Interviewer: A tyrosine is the only aromatic residue in this helical site on ABLE, a de novo designed protein. We start from two sequences.

Target: SVKSEYAEAAAVGQEAVAVFNTMKAAFQNGDKEAVAQYLARLASLYTRHEELLNRILEKARREGNKEAVTLMNEFTATFQTGKSIFNAMVAAFKNGDDDSFESYLQALEKVTAKGETLADQIAKAL

Starting minibinder: MEKEEEIKKLIEELMERMEELNEKHFKKIDELIEDRDEKYDKAIKSGSGGSKEEAKEIEKEFDERLDKLLDEFDEEYKELVEEKEKLKE

Co-folded model of the target and the binder:
């Protein structure tokens, strides 16, 4: 069911938030090896999350659930903003540009907060 | 040309526009960061800077501009997402 797939997407999202917070702590401690490992893990979680979102959107469309499709489209747009910032953050890390990395991290936190709000709304519409 | 091939071509064009939008957004974030860095540099070199109040104003402006920029990004991506959704109807 779409609710079952949504529960899996929510779990992936929660893991991504936990990994992100751990990566932030590693960056603040100057542990670049840990940051690199967590960035790779986040990239994998982003890919998995996107796959789940596409499947949930497909089912919502087939069920004719226009409210869920609208909210999922808004979430997808916010998700793309997050991917763009994440890619910039990875590039800053590879260049050793800590100031840019921290600024992208701040931007990603704002995007994540918006995503959590949309996720709550989507759960109610499903 | 078959309908399936036409739709595939349109989706590829949307993906190209998405990549162009990603590059645009990346540059805008970099410009915002550079503007903030320049303000800190000017504050230090002028001999007036380095106060906590001046730093707070620089960060407040950066935060406000970043919020507006992220909202603009979402709206631009939303337009492309909605176009892609219409192709799948």
């Amino acid at each position: 069911s779409v609710k079952s797939e949504y529960a899996e997407a929510a779990a992936v999202g929660q893991e991504a938030v936990a990994v992100f917070n751990t990566m932030k702590a590693a960056f603040q401690n100057g542990d670049k090896e840990a940051v690199a490992q967590y960035l790779a893990r986040l990239a994998s979680l982003y890919t998995r999350h996107e796959e789940l979102l596409n499947r949930i959107l497909e089912k919502a469309r087939r069920e004719g659930n226009k409210e869920a499709v609208t909210l999922m489209n808004e979430f997808t747009a916010t998700f793309q903003t997050g991917k763009s910032i994440f890619n910039a953050m990875v590039a800053a890390f590879k260049n050793g540009d800590d100031d840019s990395f921290e600024s992208y991290l701040q931007a990603l936190e704002k995007v994540t907060a918006k995503g959590e709000t949309l996720a709550d709304q989507i759960a109610k519409a499903l | 040309m078959e309908k399936e091939e036409e739709i595939k071509k349109l989706i590829e064009e949307l993906m190209e526009r998405m990549e162009e939008l990603n590059e645009k957004h990346f540059k805008k974030i970099d410009e915002l960061i550079e503007d903030r860095d320049e303000k800190y540099d000017k504050a230090i070199k002028s001999g007036s800077g380095g106060s906590k109040e001046e730093a707070k104003e620089i960060e407040k402006e950066f935060d406000e501009r970043l919020d507006k920029l992220l909202d603009e990004f979402d709206e631009e991506y939303k337009e492309l997402v909605e176009e892609k959704e219409k192709l799948k109807e």

How does the binder meet that tyrosine, Y104?

Designer: Its first helix lies against it, while its second runs from the target's K110 to R61. All structures and binding effects here are computed, with nothing measured. Each mutant is compared with the parent, the best design so far.

Interviewer: Take R36S, F73I and D74V. R36 hydrogen-bonds to target S103, F73 rests on target T81, and D74 engages the target's T78, T81 and K114.

Designer: Computed binding falls sharply, with no reliable pose. Valine cannot replace aspartate's hydrogen bonds or charge, though any of these substitutions could be responsible.

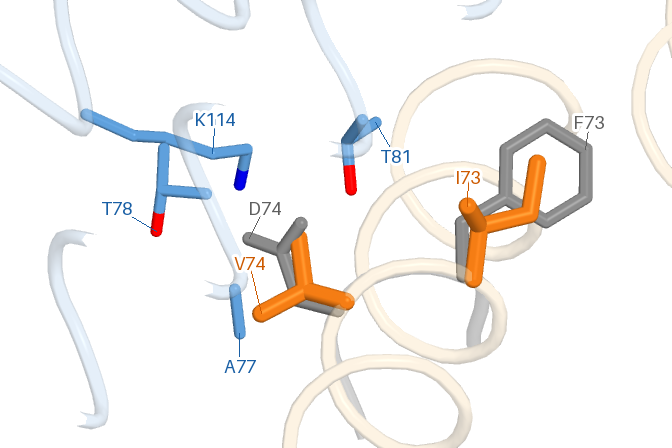
D74V and F73I near target T78, T81 and K114, with old side chains gray, new ones orange and target residues blue. Each close-up shows one of several predicted models, with close polar atoms joined by dashes; only those that persist from model to model count as bonds in the text.

Interviewer: What about R36A, L66M, L70A and F73S? Both leucines contact target A107 and K110, with L70 also reaching I85 and V111.

Designer: The set is predicted to destabilize the complex severely, leaving its arrangement uncertain. Shrinking L70 and F73 may hollow out the interface.

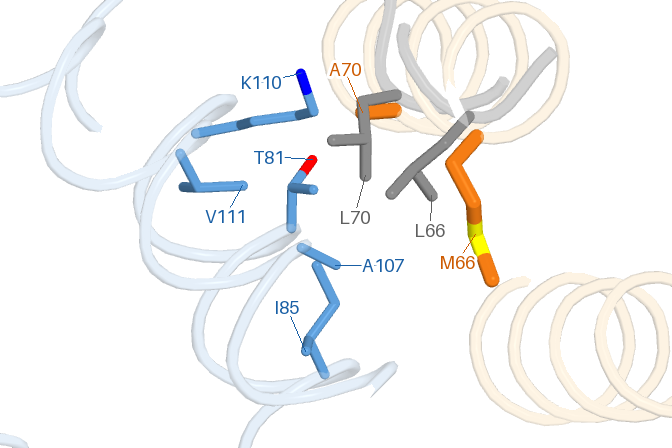
L70A and L66M overlaid on the parent's pose, near target I85, A107 and K110.

Interviewer: And F26N, D30P, D37S and D71P? F26 touches target A88, D30 hydrogen-bonds to Y104, D37 has no steady partner, and D71 grazes target K114.

Designer: This mutant comes out ahead in the prediction and becomes the parent. N26 hydrogen-bonds to target S84, P30 only brushes Y104, and the second helix gains contacts with target Q106. Prolines usually strain helices, so the gain is hard to assign.

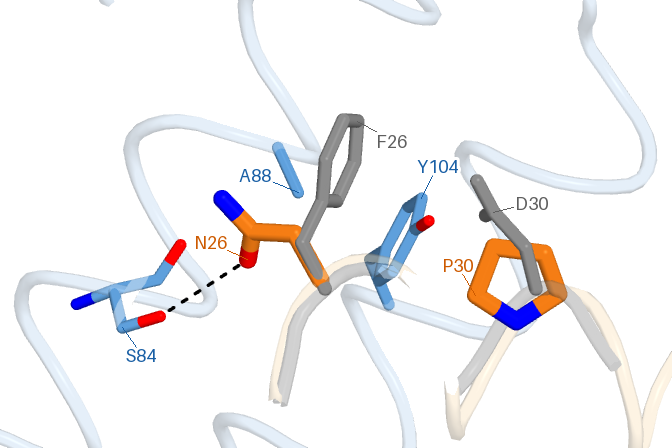
F26N and D30P beside target S84, A88 and Y104.

Interviewer: What does E85K do? E85 lies against target L57 and forms a salt bridge with target R61.

Designer: It is predicted to be very damaging, and no dependable pose emerges. Lysine probably turns attraction to that arginine into repulsion.

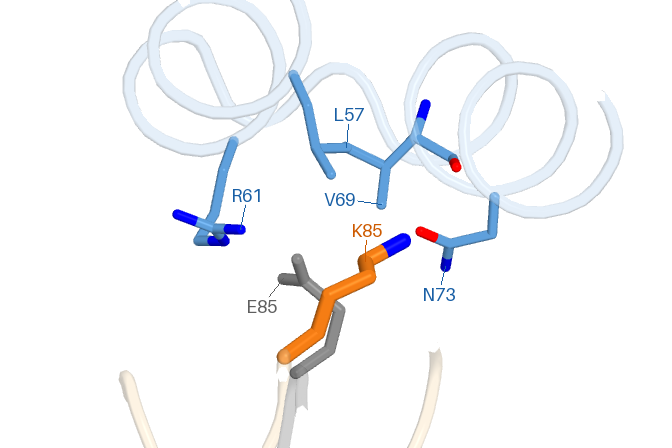
E85K overlaid on the parent's pose, near target L57 and R61.

Interviewer: Consider N26Y, I33M, L66V and F73H. The old residues meet, respectively, the target's S84; S100 and S103; Q106, A107 and K110; and T81.

Designer: The mutant underperforms badly in silico, without a convincing placement. Tyrosine may crowd S84, but the other substitutions also reshape packing.

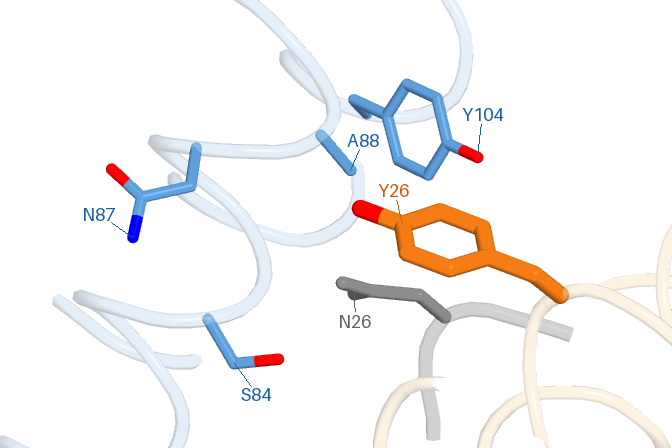
N26Y overlaid on the parent's pose, near target S84, N87 and A88.

Interviewer: How about D63E with E85A? D63 bonds to target Q106 and K110, and E85 to target R61.

Designer: Computed binding drops steeply, and the pose is unresolved. D63E keeps its charge, so the missing acid at 85 is the likelier cause.

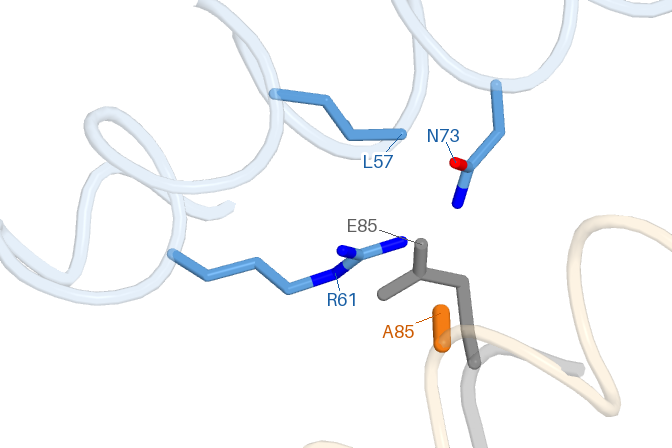
E85A beside target L57, R61 and N73.

Interviewer: And L70M alone, where leucine sits against target A107 and K110?

Designer: It comes out far behind in the prediction, with no trustworthy pose. Methionine is also hydrophobic, which suggests that leucine's branched shape matters.

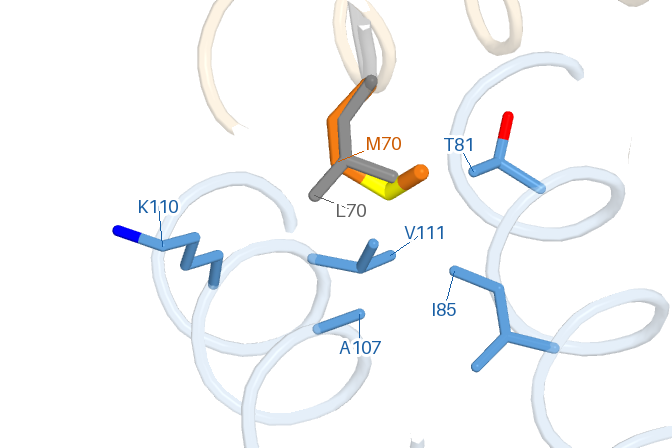
L70M overlaid on the parent's pose, near target A107 and K110.

Interviewer: What of Y40R and V81L? Y40 has no lasting contact, and V81 touches target N73 and T76.

Designer: The pair is predicted to stabilize the complex and is kept. R40 forms a salt bridge with target D99, while L81 covers target T76 and A77. Either the charge pairing or the longer hydrophobic reach could help.

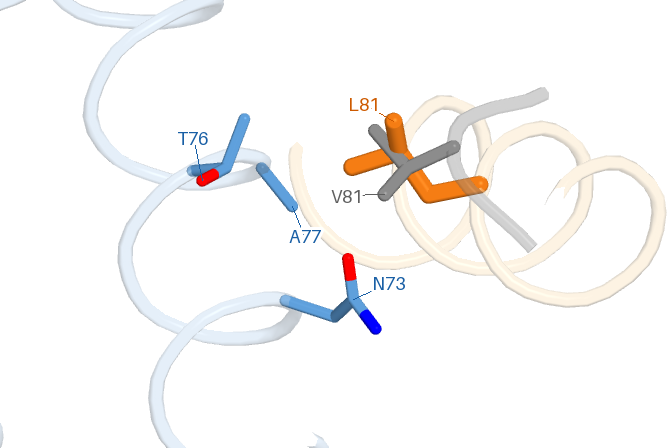
V81L beside target N73, T76 and A77.

Interviewer: Take I29Y, K78H and K88R. I29 nestles against target I85 and Y104, K78 pairs with target E74, and K88 sits near target R61.

Designer: Together they are predicted to be highly damaging, and the binder finds no clear position. Tyrosine may be too bulky at 29, and arginine retains a positive charge beside R61.

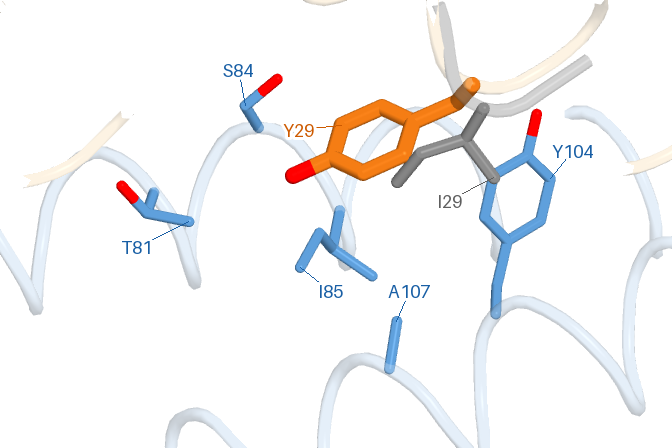
I29Y beside target I85 and Y104.

Interviewer: And I29L, R36E and L81M? I29 and L81 pack as before, and R36 bonds to target D99 and S103.

Designer: Computed binding goes far down, with the pose in doubt. Glutamate could repel D99, or the reshaped hydrophobic side chains could fit poorly.

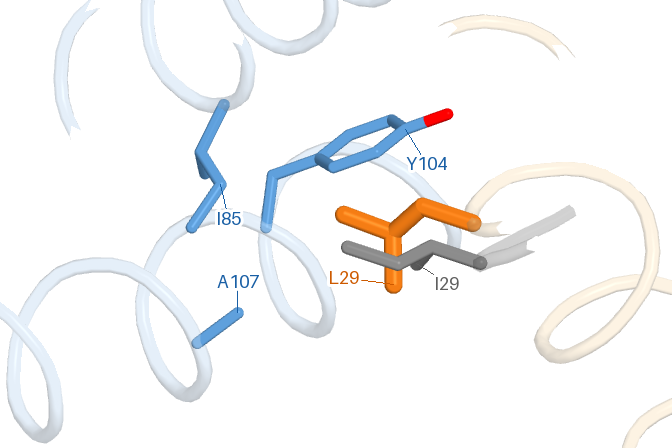
I29L beside target I85, Y104 and A107.

Interviewer: What happens with K78L, at the lysine that forms a salt bridge with target E74?

Designer: It outperforms in silico and is carried forward. Leucine lies against target N73 and E74. Its packing and lower cost of burial apparently outweigh an exposed charge pair.

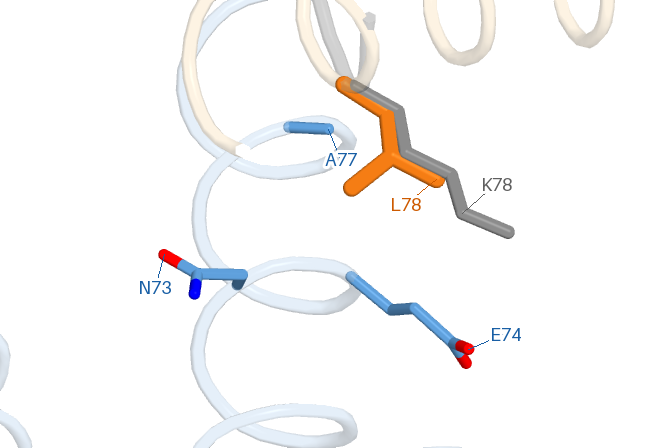
K78L beside target N73, E74 and A77.

Interviewer: How do N22T, N26T and E59Q fare? N22 skims target S84, N26 hydrogen-bonds to it, and E59 has no steady partner.

Designer: They are predicted to destabilize the complex greatly. T22 touches S84, and T26 bonds to its backbone while contacting target N87 and A88. Q59 grazes target Q106, but binder F62 and L66 lose that residue, and D63 loses its salt bridge to target K110. Those losses may explain the drop.

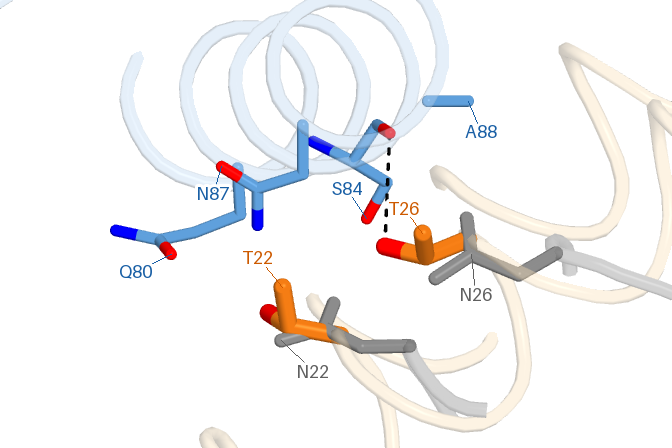
N26T and N22T beside target S84, N87 and A88.

Interviewer: Suppose N26T comes with R36K and K88L. R36 holds target D99 and S103, while K88 pairs with target E58 but lies against R61.

Designer: That combination is predicted to be advantageous and becomes the parent. T26 makes the same contacts as in the previous mutant, and K36 keeps S103, although the bridges to D99 and E58 disappear. L88 rests on R61 without repelling it, a plausible contribution that isn't isolated.

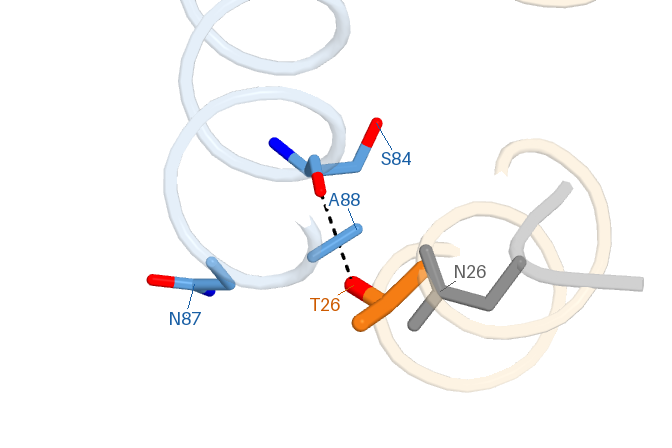
N26T beside target S84, N87 and A88.

Interviewer: What about E59Q with D74N? E59 now brushes target Q106, and D74 still holds target T78, T81 and K114.

Designer: The mutant falls far behind in the prediction. Q59 grazes target S103. N74 meets target A77 and the T78 backbone but loses K114, and binder T26 loses its contacts. The missing charge at 74 may matter, though E59Q has now appeared in two poor mutants.

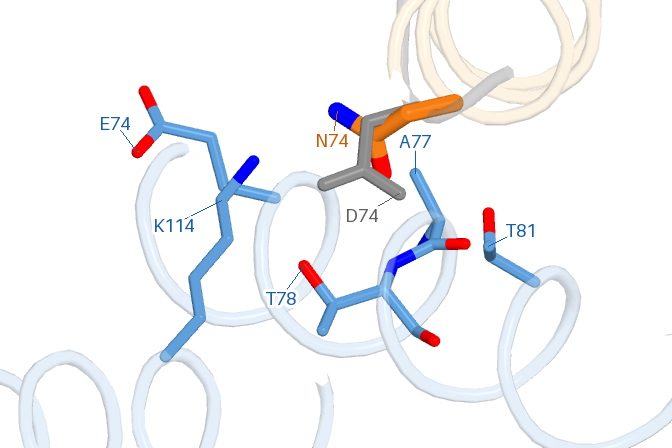
D74N beside target A77, T78, T81 and K114.

Interviewer: And N22T, I33V and S46A? N22 skims target Q80, K83 and S84, I33 contacts target S100, S103 and Y104, and S46 has no stable contact.

Designer: Computed binding declines sharply. V33 keeps the same partners, T22 touches only lightly and A46 gains nothing, so the contacts don't explain it.

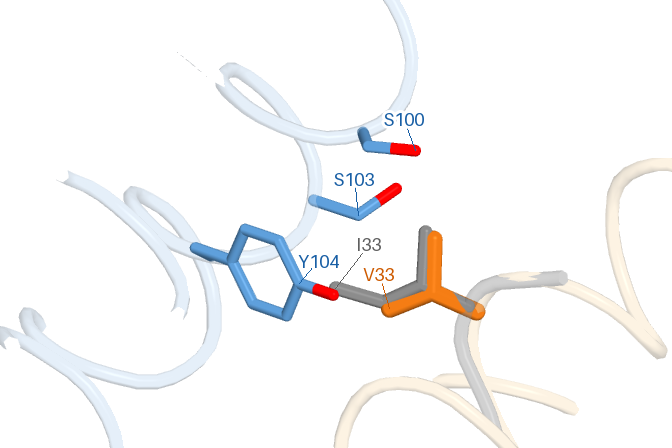
I33V beside target S100, S103 and Y104.

Interviewer: What does N22T do alone, at that lightly touching asparagine?

Designer: It is predicted to be tolerated, with no real change, so the parent stays. T22 settles against target S84, and binder Y77 gains a hydrogen bond there. This points toward I33V or S46A in the preceding loss, perhaps because valine fills less space.

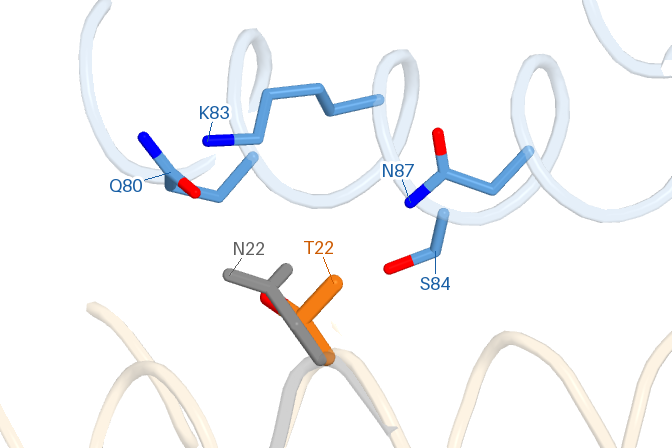
N22T beside target Q80, K83, S84 and N87.

Interviewer: Consider D74K, L81F and E85Q. D74 has its usual partners, L81 covers target N73, T76 and A77, and E85 bonds to target R61 and N73.

Designer: The mutant underperforms heavily in silico. K74 pairs with target E74 but faces the like charge of K114. F81 adds target Q80, while Q85 keeps some packing without the polar bonds. Losing both acids probably outweighs the new contacts.

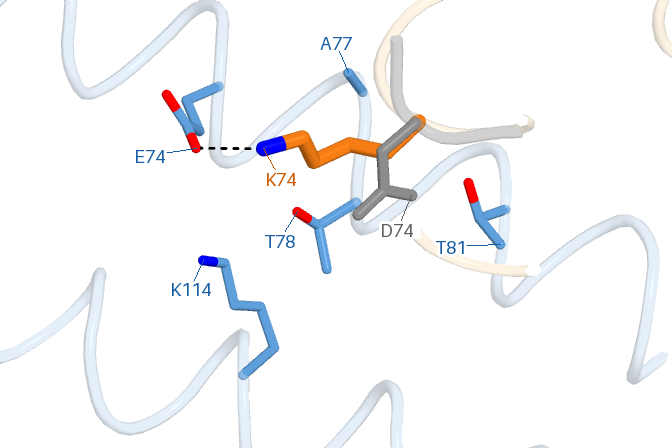
D74K beside target E74, T78, T81 and K114.

Interviewer: Which design is best overall?

Designer: The one carrying F26T, D30P, R36K, D37S, Y40R, D71P, K78L, V81L and K88L. It is predicted to bind far better than the start, with a confidently modelled interface.

Final sequence: MEKEEEIKKLIEELMERMEELNEKHTKKIPELIEDKSEKRDKAIKSGSGGSKEEAKEIEKEFDERLDKLLPEFDEEYLELLEEKEKLLE

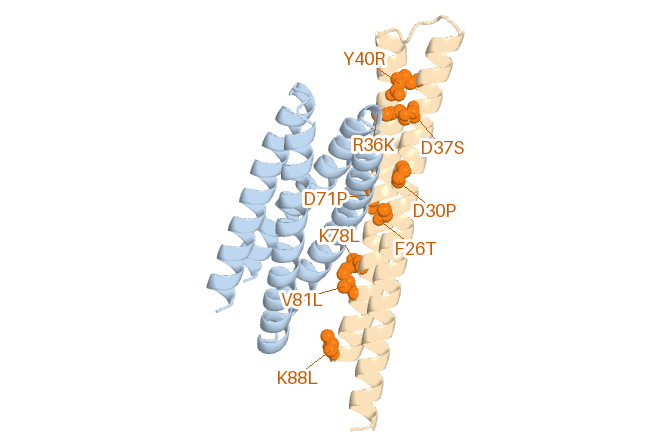
The final complex, with the target pale blue, the binder pale orange and side chains that differ from the start as orange spheres.

Interviewer: So what does this target want?

Designer: The predictions favor acids facing its positive residues: binder E85 at R61, D74 at K114, and D63 and D67 at K110. Between them they favor close packing, with binder I29 and I33 at Y104, L66 and L70 near K110, and F73 and Y77 on T81. Leucines suit binder positions 78, 81 and 88, and a small polar residue at 26 suits the target's S84.

They argue against reversing the charge at binder position 85 or swapping L70 for methionine. With less certainty, because those substitutions come in groups, they disfavor neutralizing D74 or E85, changing E59, and reshaping I29, I33 or F73.